The target was a MIP18 family-like domain-containing protein from Campylobacter: MIDKIYNELSKVVDPEIGFDIVSLGLIYDVKMQGDKAIVTMTFSTKSCPLHELILEWVQNAVQNVAKECEINLVWEPAWDISMAKEEVRNQLR

The starting binder was an antibody Fv: VH: EVQLVQSGAEVKKPGSSVKVSCKASGGSIRNFAISWVRQAPGQGLEWMGVIILKFDRIDYAQKFQGRVTITADESTSTAYMELSSLRSEDTAVYYCARGKNGANLISFSYWGQGTLVTVSS VL: NFMLTQPHSVSESPGKTVTISCTRSSGSITSGYVQWYQQRPGSAPTTVIYRNSNRASGVPDRFSGSIDSSSNSASLTISGLKTEDEADYYCQSGDLSKMIYVFGGGTKLTVL

Folding the sequences together gives this model.
């Protein structure tokens, strides 16, 4: 189940940065609580007009494979580029 | 360096179709959002649609829904825009464009040189 | 859907400052990013400003972008105006929840 959720999350693109949210390291954790998936995630900046849209896309993606989705948006630890996969870091320099 | 090289100018009759190509240098187009934007003579810019091969995603502007078809061939790194049922007001320069990184949908950092399509009887 | 309204033309002398406005007709200008493109005659557009205020690579510091939520508008400001700045300028924004991209009507900048 968790592997299927990560697969769906990898289809969600941050339209500003142009890479999927898993490769960017924006997903901190995914847990199941019964039939509910709890996704702990963050964003690269606090002041982005696209946050609500991206959260909606996350919820829709997770609910392709889980009955319920709860998003736990956190700001600690603060995201930085070192959390992204190496191939993404190389393209963002 | 990214280059988007488009097919040459075309003259078409009303009622026909045109298919414009856009070849990307420097690798596969699979991961990029490739948009089409047109500009009628002396007029502004108008977005037509976008394709992202990696996500099997194609979106069209409502104005062109039903007349435009956007495709891509990953093996040749080429995107295509076909506009059918041409009218004189479809006379324009047609551009392909993409963002700087990946499937960026915010801005158009690289533009093709443009393809003039003239629709006349 | 919404429109972005720009003045049709602006002109100013070399060395001076010009500001080109881009006013959104409905919904908030802050609900999407604003880009600015420069287009010289016979050429494709090139990016000047992206995400409201970021200069594209190679764009001089004298170009700046800003947002004014109270007038529901974006602005491109060009200081120290040079004759090579003479071009058409387009603002662009959109609504990605509906896959809508909107360009302003364009502004012809003349440097006299």
């Amino acid at each position: 189940m968790i592997d299927k959720i990560y697969n769906e999350l990898s289809k969600v693109v941050d339209p500003e940065i142009g890479f999927d949210i898993v490769s960017l390291g924006l997903i901190y954790d995914v847990k199941m609580q019964g039939d509910k998936a709890i996704v702990t995630m963050t964003f690269s900046t606090k002041s982005c007009p696209l946050h609500e849209l991206i959260l909606e896309w996350v919820q829709n993606a997770v609910q392709n494979v889980a009955k319920e989705c709860e998003i736990n948006l956190v700001w600690e630890p603060a995201w930085d580029i070192s959390m992204a996969k190496e191939e993404v870091r190389n393209q963002l320099r | 360096e990214v280059q988007l090289v488009q097919s040459g100018a075309e003259v078409k009759k009303p009622g026909s179709s045109v298919k414009v190509s856009c070849k990307a240098s420097g690798g596969s187009i699979r991961n990029f959002a490739i948009s089409w934007v047109r500009q009628a003579p002396g007029q502004g810019l108008e977005w037509m649609g976008v394709i992202i091969l990696k996500f099997d995603r194609i979106d069209y502007a409502q104005k062109f829904q039903g007349r435009v078809t956007i495709t891509a061939d990953e093996s040749t790194s080429t995107a295509y825009m076909e506009l059918s049922s041409l009218r004189s007001e479809d006379t324009a320069v047609y551009y392909c464009a993409r963002g700087k990184n990946g499937a960026n949908l915010i801005s158009f950092s690289y533009w093709g040189q443009g393809t003039l399509v003239t629709v006349s009887s | 859907n919404f429109m972005l309204t720009q003045p049709h033309s602006v002109s100013e002398s070399p060395g001076k400052t010009v500001t080109i406005s881009c006013t959104r007709s409905s919904g908030s200008i802050t609900s999407g990013y604003v880009q600015w493109y420069q287009q010289r005659p016979g050429s494709a557009p090139t990016t000047v400003i992206y995400r409201n205020s970021n200069r594209a690579s190679g764009v001089p510091d004298r170009f700046s972008g800003s947002i004014d939520s109270s007038s529901n508008s974006a602005s491109l400001t060009i200081s120290g105006l040079k004759t090579e700045d003479e071009a058409d300028y387009y603002c662009q924004s959109g609504d990605l929840s509906k896959m809508i991209y909107v360009f302003g009507g364009g502004t012809k900048l003349t440097v006299l």

The target site combined loop residues (V13, P15 to D20, C48, P49) with helical ones (S10, L50, L53, E56, W57, E87, Q91, L92). Numbering runs sequentially along each chain, without an antibody scheme. Every structure, gain and loss described here was computed, not measured. Each candidate was built on the incumbent, the best design so far, and its substitutions were carried forward only if it ranked higher.

## Candidate 1

The substitutions were A to T at heavy-chain position 103 and S to V at light-chain position 31. Predicted verdict: an impaired binder. Neither the start nor this CDR-H3 and CDR-L1 variant could be placed reliably on the target, so no contacts explained the drop.

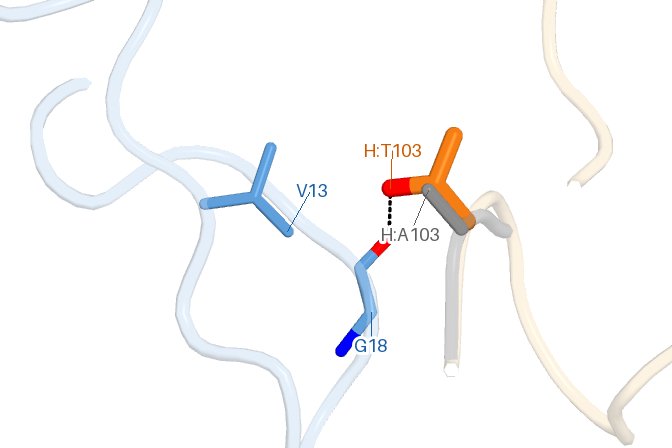
A to T at heavy-chain position 103, with the old side chain gray, the new one orange, and target V13 and G18 blue. Throughout, dashed lines are the polar contacts of just the one model drawn; the text counts only contacts that most of the models share.

## Candidate 2

F to Y at heavy-chain position 55, with R to K at light-chain position 51, produced far tighter predicted binding than the start. A well-defined complex emerged. In CDR-H2, Y55 rested against target V13 and D20 and hydrogen-bonded to D20's side chain and backbone, plausibly helped by its new hydroxyl. In CDR-L2, K51 formed a salt bridge with target E16. Either substitution could have driven the gain, and both passed into the new incumbent.

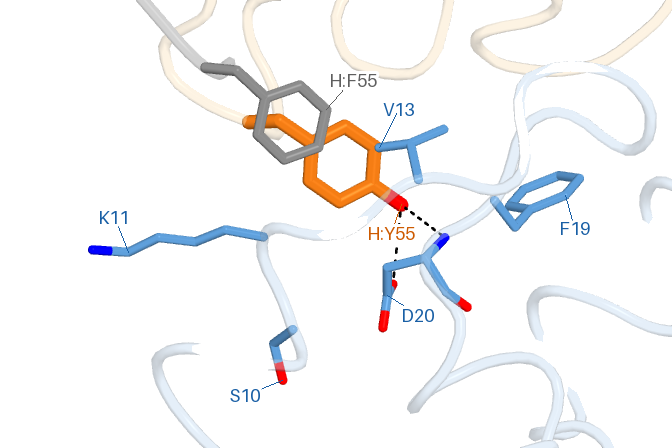
F to Y at heavy-chain position 55, with target V13, F19 and D20.

## Candidate 3

The variant with G to R at heavy-chain position 102 and N to S at 104 was modelled as a weaker binder than the incumbent. Where G102 had grazed target G18 and F19, arginine lay against F19 and hydrogen-bonded to Q91. Serine kept a hydrogen bond to the target's E16 backbone and added one to P15. These richer contacts left the loss unexplained.

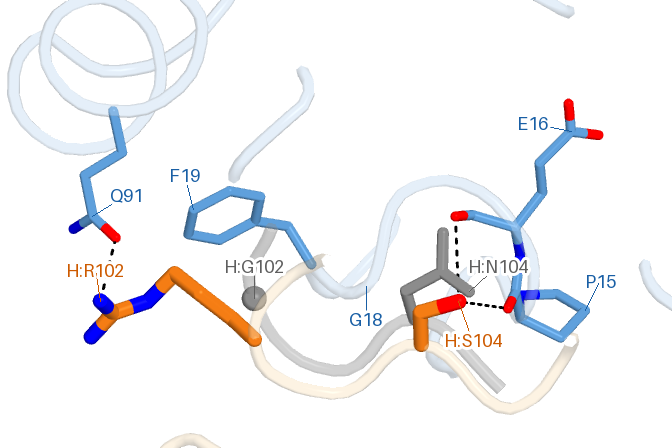
G to R at heavy-chain position 102 and N to S at 104, with target P15, E16, F19 and Q91.

## Candidate 4

Given G to F at heavy-chain position 102 and A to S at 103, binding was expected to fall far short of the incumbent's. A103 had sat against target G18, joined by a backbone-to-backbone hydrogen bond, but the candidate had no dependable placement. That close approach may have required glycine's flexibility, alanine's small nonpolar side chain, or both.

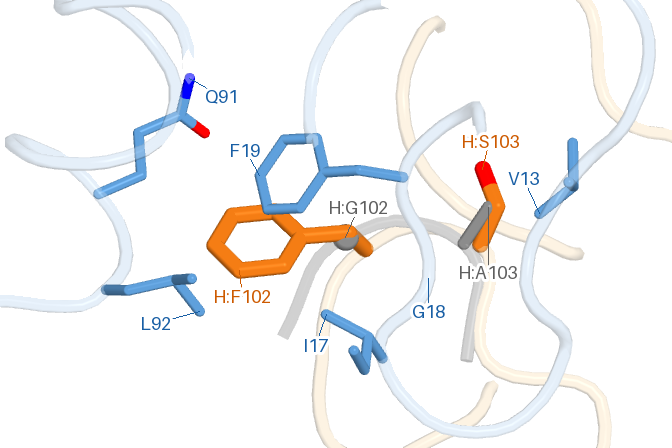
G to F at heavy-chain position 102 and A to S at 103, with target G18 and F19.

## Candidate 5

Next came G to E at heavy-chain position 102 and Y to L at light-chain position 33. Predicted verdict: a severely impaired binder. Its position on the target became uncertain. Y33, in CDR-L1, had hydrogen-bonded to target E16 and leaned on P49 and L50. Leucine's side chain could not supply that bond, and the added glutamate may have suited this acidic site poorly.

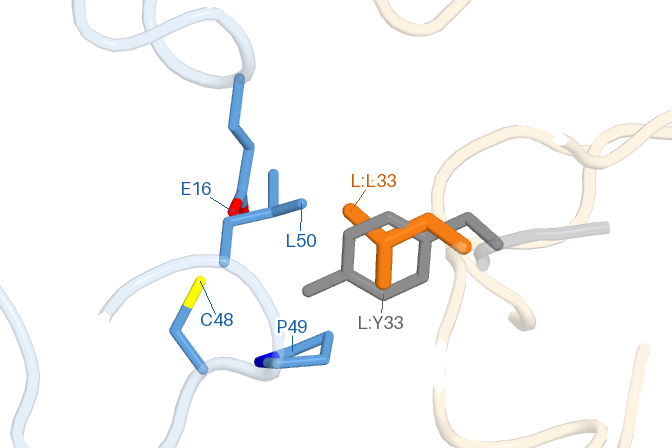
Y to L at light-chain position 33, with target E16, P49 and L50.

## Candidate 6

Compared with the incumbent, N to L at heavy-chain position 101 plus N to T at 104 gave much looser predicted binding. N101 had only brushed target I17, G18, Q91 and L92, while N104 had hydrogen-bonded to the E16 backbone. No convincing complex remained, perhaps because one or both asparagines had helped shape CDR-H3.

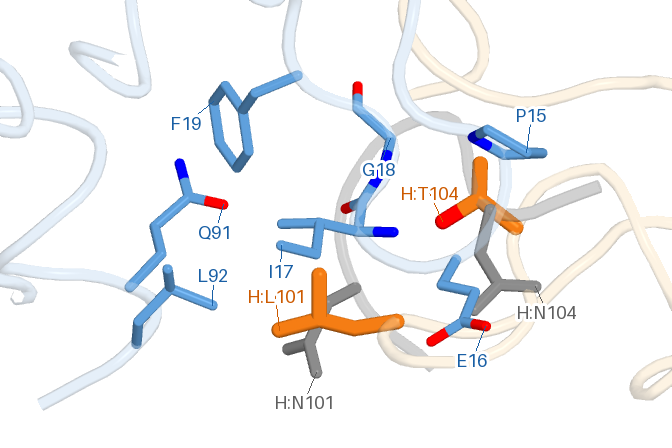
N to L at heavy-chain position 101 and N to T at 104, with target E16, I17 and G18.

## Candidate 7

With Y to K at light-chain position 33 and K to N at 51, the variant behaved in the prediction as a compromised binder. The salt bridge to target E16 moved to K33, and N51 hydrogen-bonded to the same glutamate. K33 still met target P49 but lacked tyrosine's packing against E16 and L50, suggesting that charge pairing alone could not replace the old arrangement.

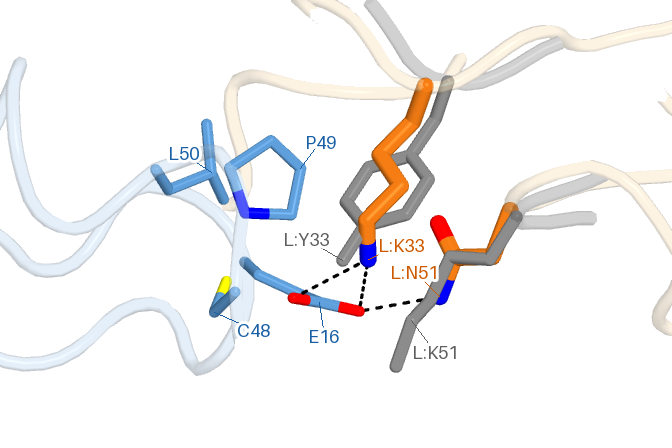
Y to K at light-chain position 33 and K to N at 51, with target E16, P49 and L50.

## Candidate 8

Given Y to F at heavy-chain position 55 and A to S at 103, the candidate was expected to bind far less well than the incumbent. It could not be positioned with confidence. Removing the hydroxyl plausibly cost hydrogen bonding to target D20, but the serine, replacing the alanine against target G18, had also appeared in candidate 4 and could have been responsible.

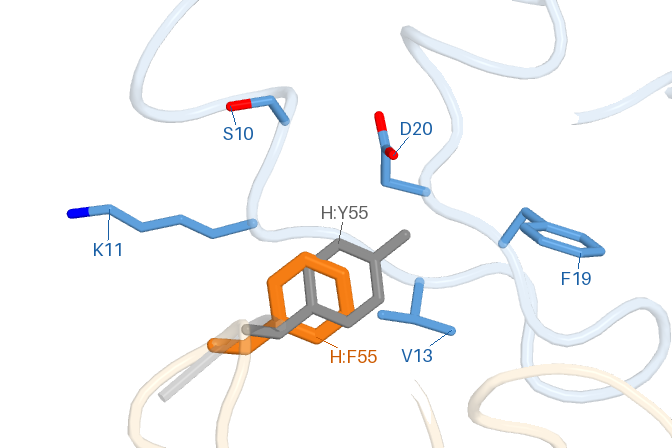
Y to F at heavy-chain position 55, with target V13, F19 and D20.

## Candidate 9

This entry paired G to F at light-chain position 94 with S to R at 97, both in CDR-L3. Predicted verdict: a greatly improved binder. S97 had scarcely reached target L53, whereas arginine lay against it and formed a salt bridge with E56, a good chemical match for neighbouring nonpolar and acidic groups. F94 skimmed target L50, where glycine had made no lasting contact.

Elsewhere, heavy-chain N31 gained a hydrogen bond to target Q91, and heavy-chain Y55 gained packing against F19. Neither substitution was tested alone, and both entered the new incumbent.

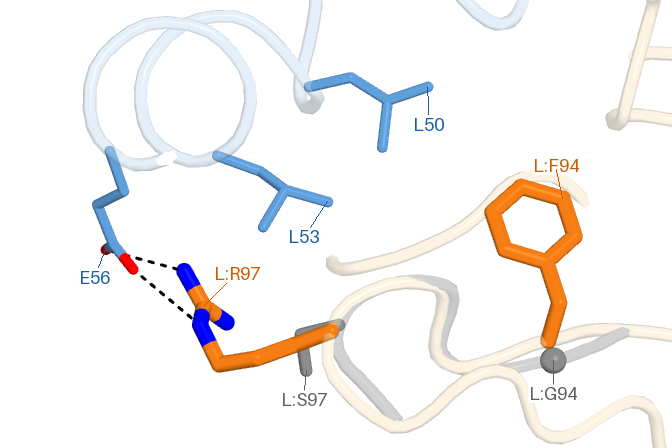
G to F at light-chain position 94 and S to R at 97, with target L50, L53 and E56.

## Candidate 10

Y to K at heavy-chain position 55, with N to F at 101, produced far looser predicted binding than the new incumbent. Y55 had engaged target V13, F19 and D20, and N101 had by now been hydrogen-bonded to the I17 backbone. The candidate lacked a credible binding mode, possibly through losing the tyrosine, the asparagine's amide, or both.

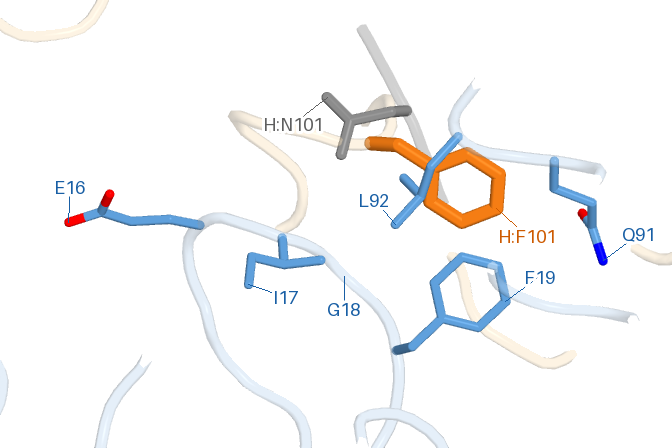
N to F at heavy-chain position 101, with target I17, G18, Q91 and L92.

## Candidate 11

The variant carrying K to I at heavy-chain position 54 and F to Y at light-chain position 94 was modelled as a badly compromised binder. K54's salt bridge with target E87 vanished, and isoleucine found no stable partner. Heavy-chain N31 and Y55 also lost target Q91 and F19, respectively. Light-chain Y94 and L96 settled against target L50 and L53, but that packing apparently could not compensate.

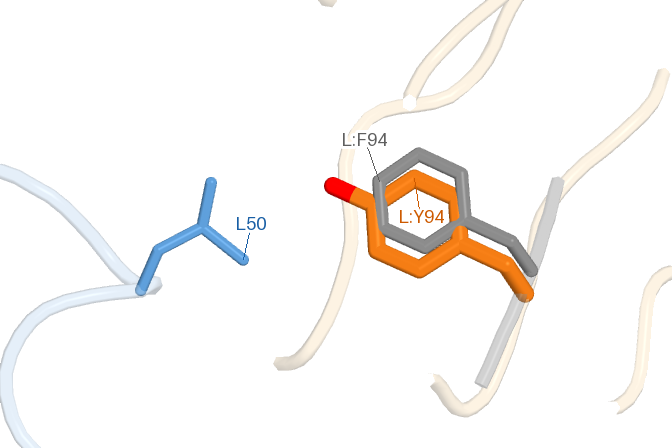
F to Y at light-chain position 94, with target L50.

## Candidate 12

Given N to V at heavy-chain position 101 and A to N at 103, expected binding fell far below the incumbent's. Valine traded the hydrogen bond to target I17 for packing against L92. N103 left target G18 for a backbone-to-backbone bond with E16, which heavy-chain G102 and N104 now bonded in the same way. CDR-H3 seemed to have slipped into a less favourable alignment.

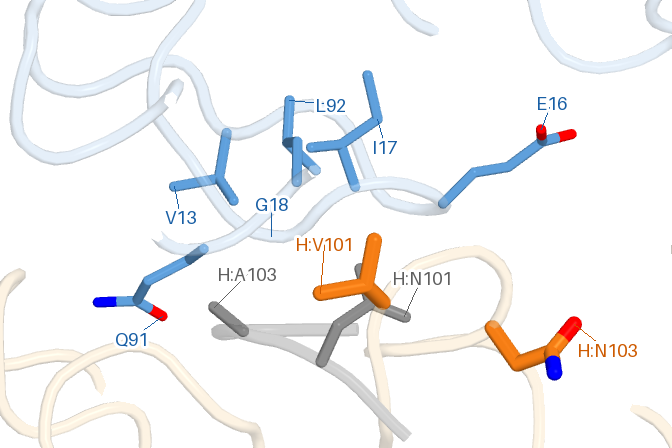
N to V at heavy-chain position 101 and A to N at 103, with target E16, I17, G18 and L92.

## Candidate 13

Here the substitutions were L to F at heavy-chain position 105 and I to K at 106. Predicted verdict: a heavily impaired binder. Both original residues had nestled against target P15, with L105 also bonding to its backbone and I106 contacting E16. No trustworthy complex remained, so a bulkier ring or a partly buried charge may have spoiled the fit.

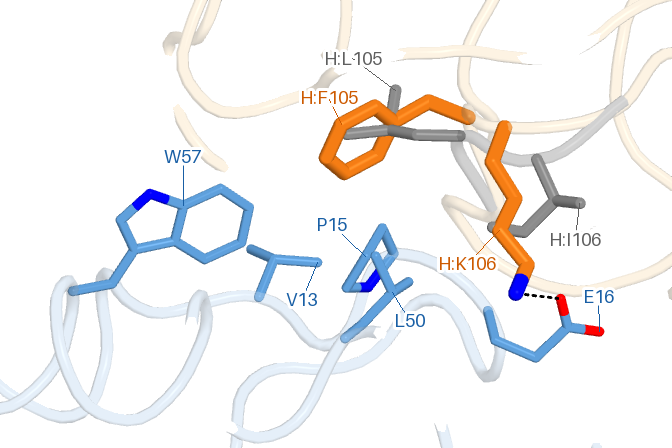
L to F at heavy-chain position 105 and I to K at 106, with target P15 and E16.

## Candidate 14

Against the incumbent, L to V at light-chain position 96 with R to D at 97 gave much weaker predicted binding. Valine kept contact with target P15 and added L53 and W57. Aspartate, however, hardly reached L53 and lost the E56 salt bridge, while heavy-chain Y55 lost target F19. Charge reversal near E56 was a likely cause, though it was not isolated.

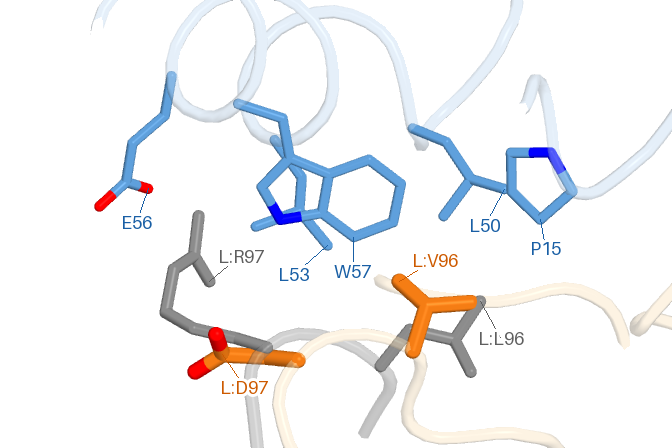
L to V at light-chain position 96 and R to D at 97, with target P15, L53, E56 and W57.

## Candidate 15

With N to R at heavy-chain position 31 and A to N at 103, the variant was computed to be a far poorer binder. In CDR-H1, the hydrogen bond to target Q91 gave way to a glancing contact. N103 kept alanine's contacts with target G18 and added a hydrogen bond. Losing the Q91 bond may have mattered, though the larger residue at 103 remained a suspect.

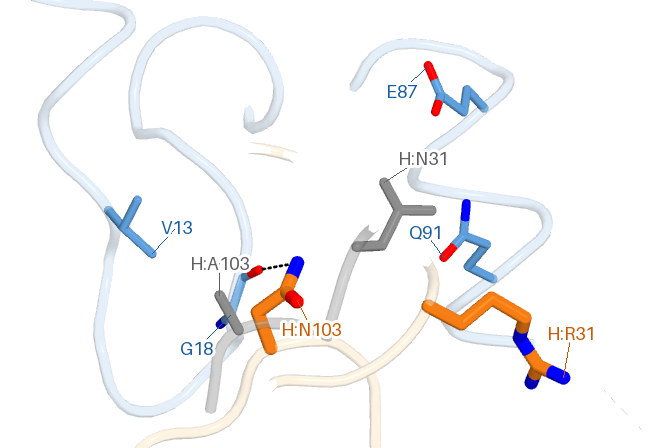
N to R at heavy-chain position 31 and A to N at 103, with target G18 and Q91.

## The resulting design

Candidate 9 ranked best overall, far above the start, carrying heavy-chain Y55 and light-chain K51, F94 and R97: VH: EVQLVQSGAEVKKPGSSVKVSCKASGGSIRNFAISWVRQAPGQGLEWMGVIILKYDRIDYAQKFQGRVTITADESTSTAYMELSSLRSEDTAVYYCARGKNGANLISFSYWGQGTLVTVSS VL: NFMLTQPHSVSESPGKTVTISCTRSSGSITSGYVQWYQQRPGSAPTTVIYKNSNRASGVPDRFSGSIDSSSNSASLTISGLKTEDEADYYCQSFDLRKMIYVFGGGTKLTVL

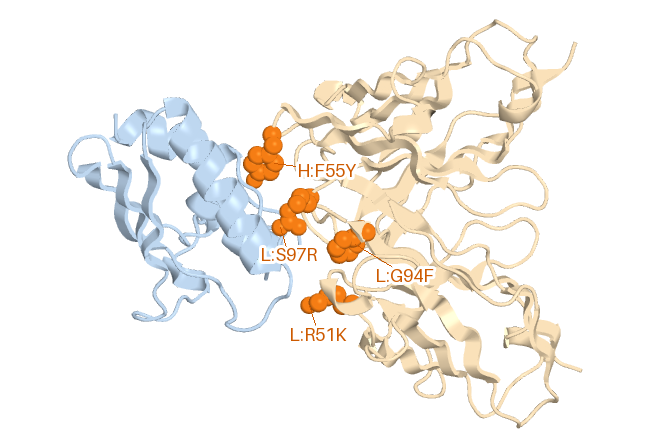
The whole final complex, with the target pale blue, the binder pale orange, and side chains differing from the start as orange spheres.

The predictions favoured a CDR-H3 fitted closely to the target's P15 to G18 backbone: heavy-chain asparagines at 101 and 104 for hydrogen bonding, small G102 and A103, and aliphatic L105 and I106 against P15, joined there by light-chain L96.

Around that core, they favoured positive side chains facing target glutamates: light-chain K51 at E16, light-chain R97 at E56 and heavy-chain K54 at E87. Tyrosines supplied both packing and hydrogen bonds, heavy-chain Y55 around target D20 and light-chain Y33 around E16 and P49, while heavy-chain N31 offered an amide to Q91.

They argued against enlarging heavy-chain 102 or 103, replacing those tyrosines or asparagines, adding bulk or charge beside target P15, and removing or reversing the positive charges. Extra contacts alone did not ensure better predicted binding, and because substitutions came in pairs, each single-position preference remained an inference.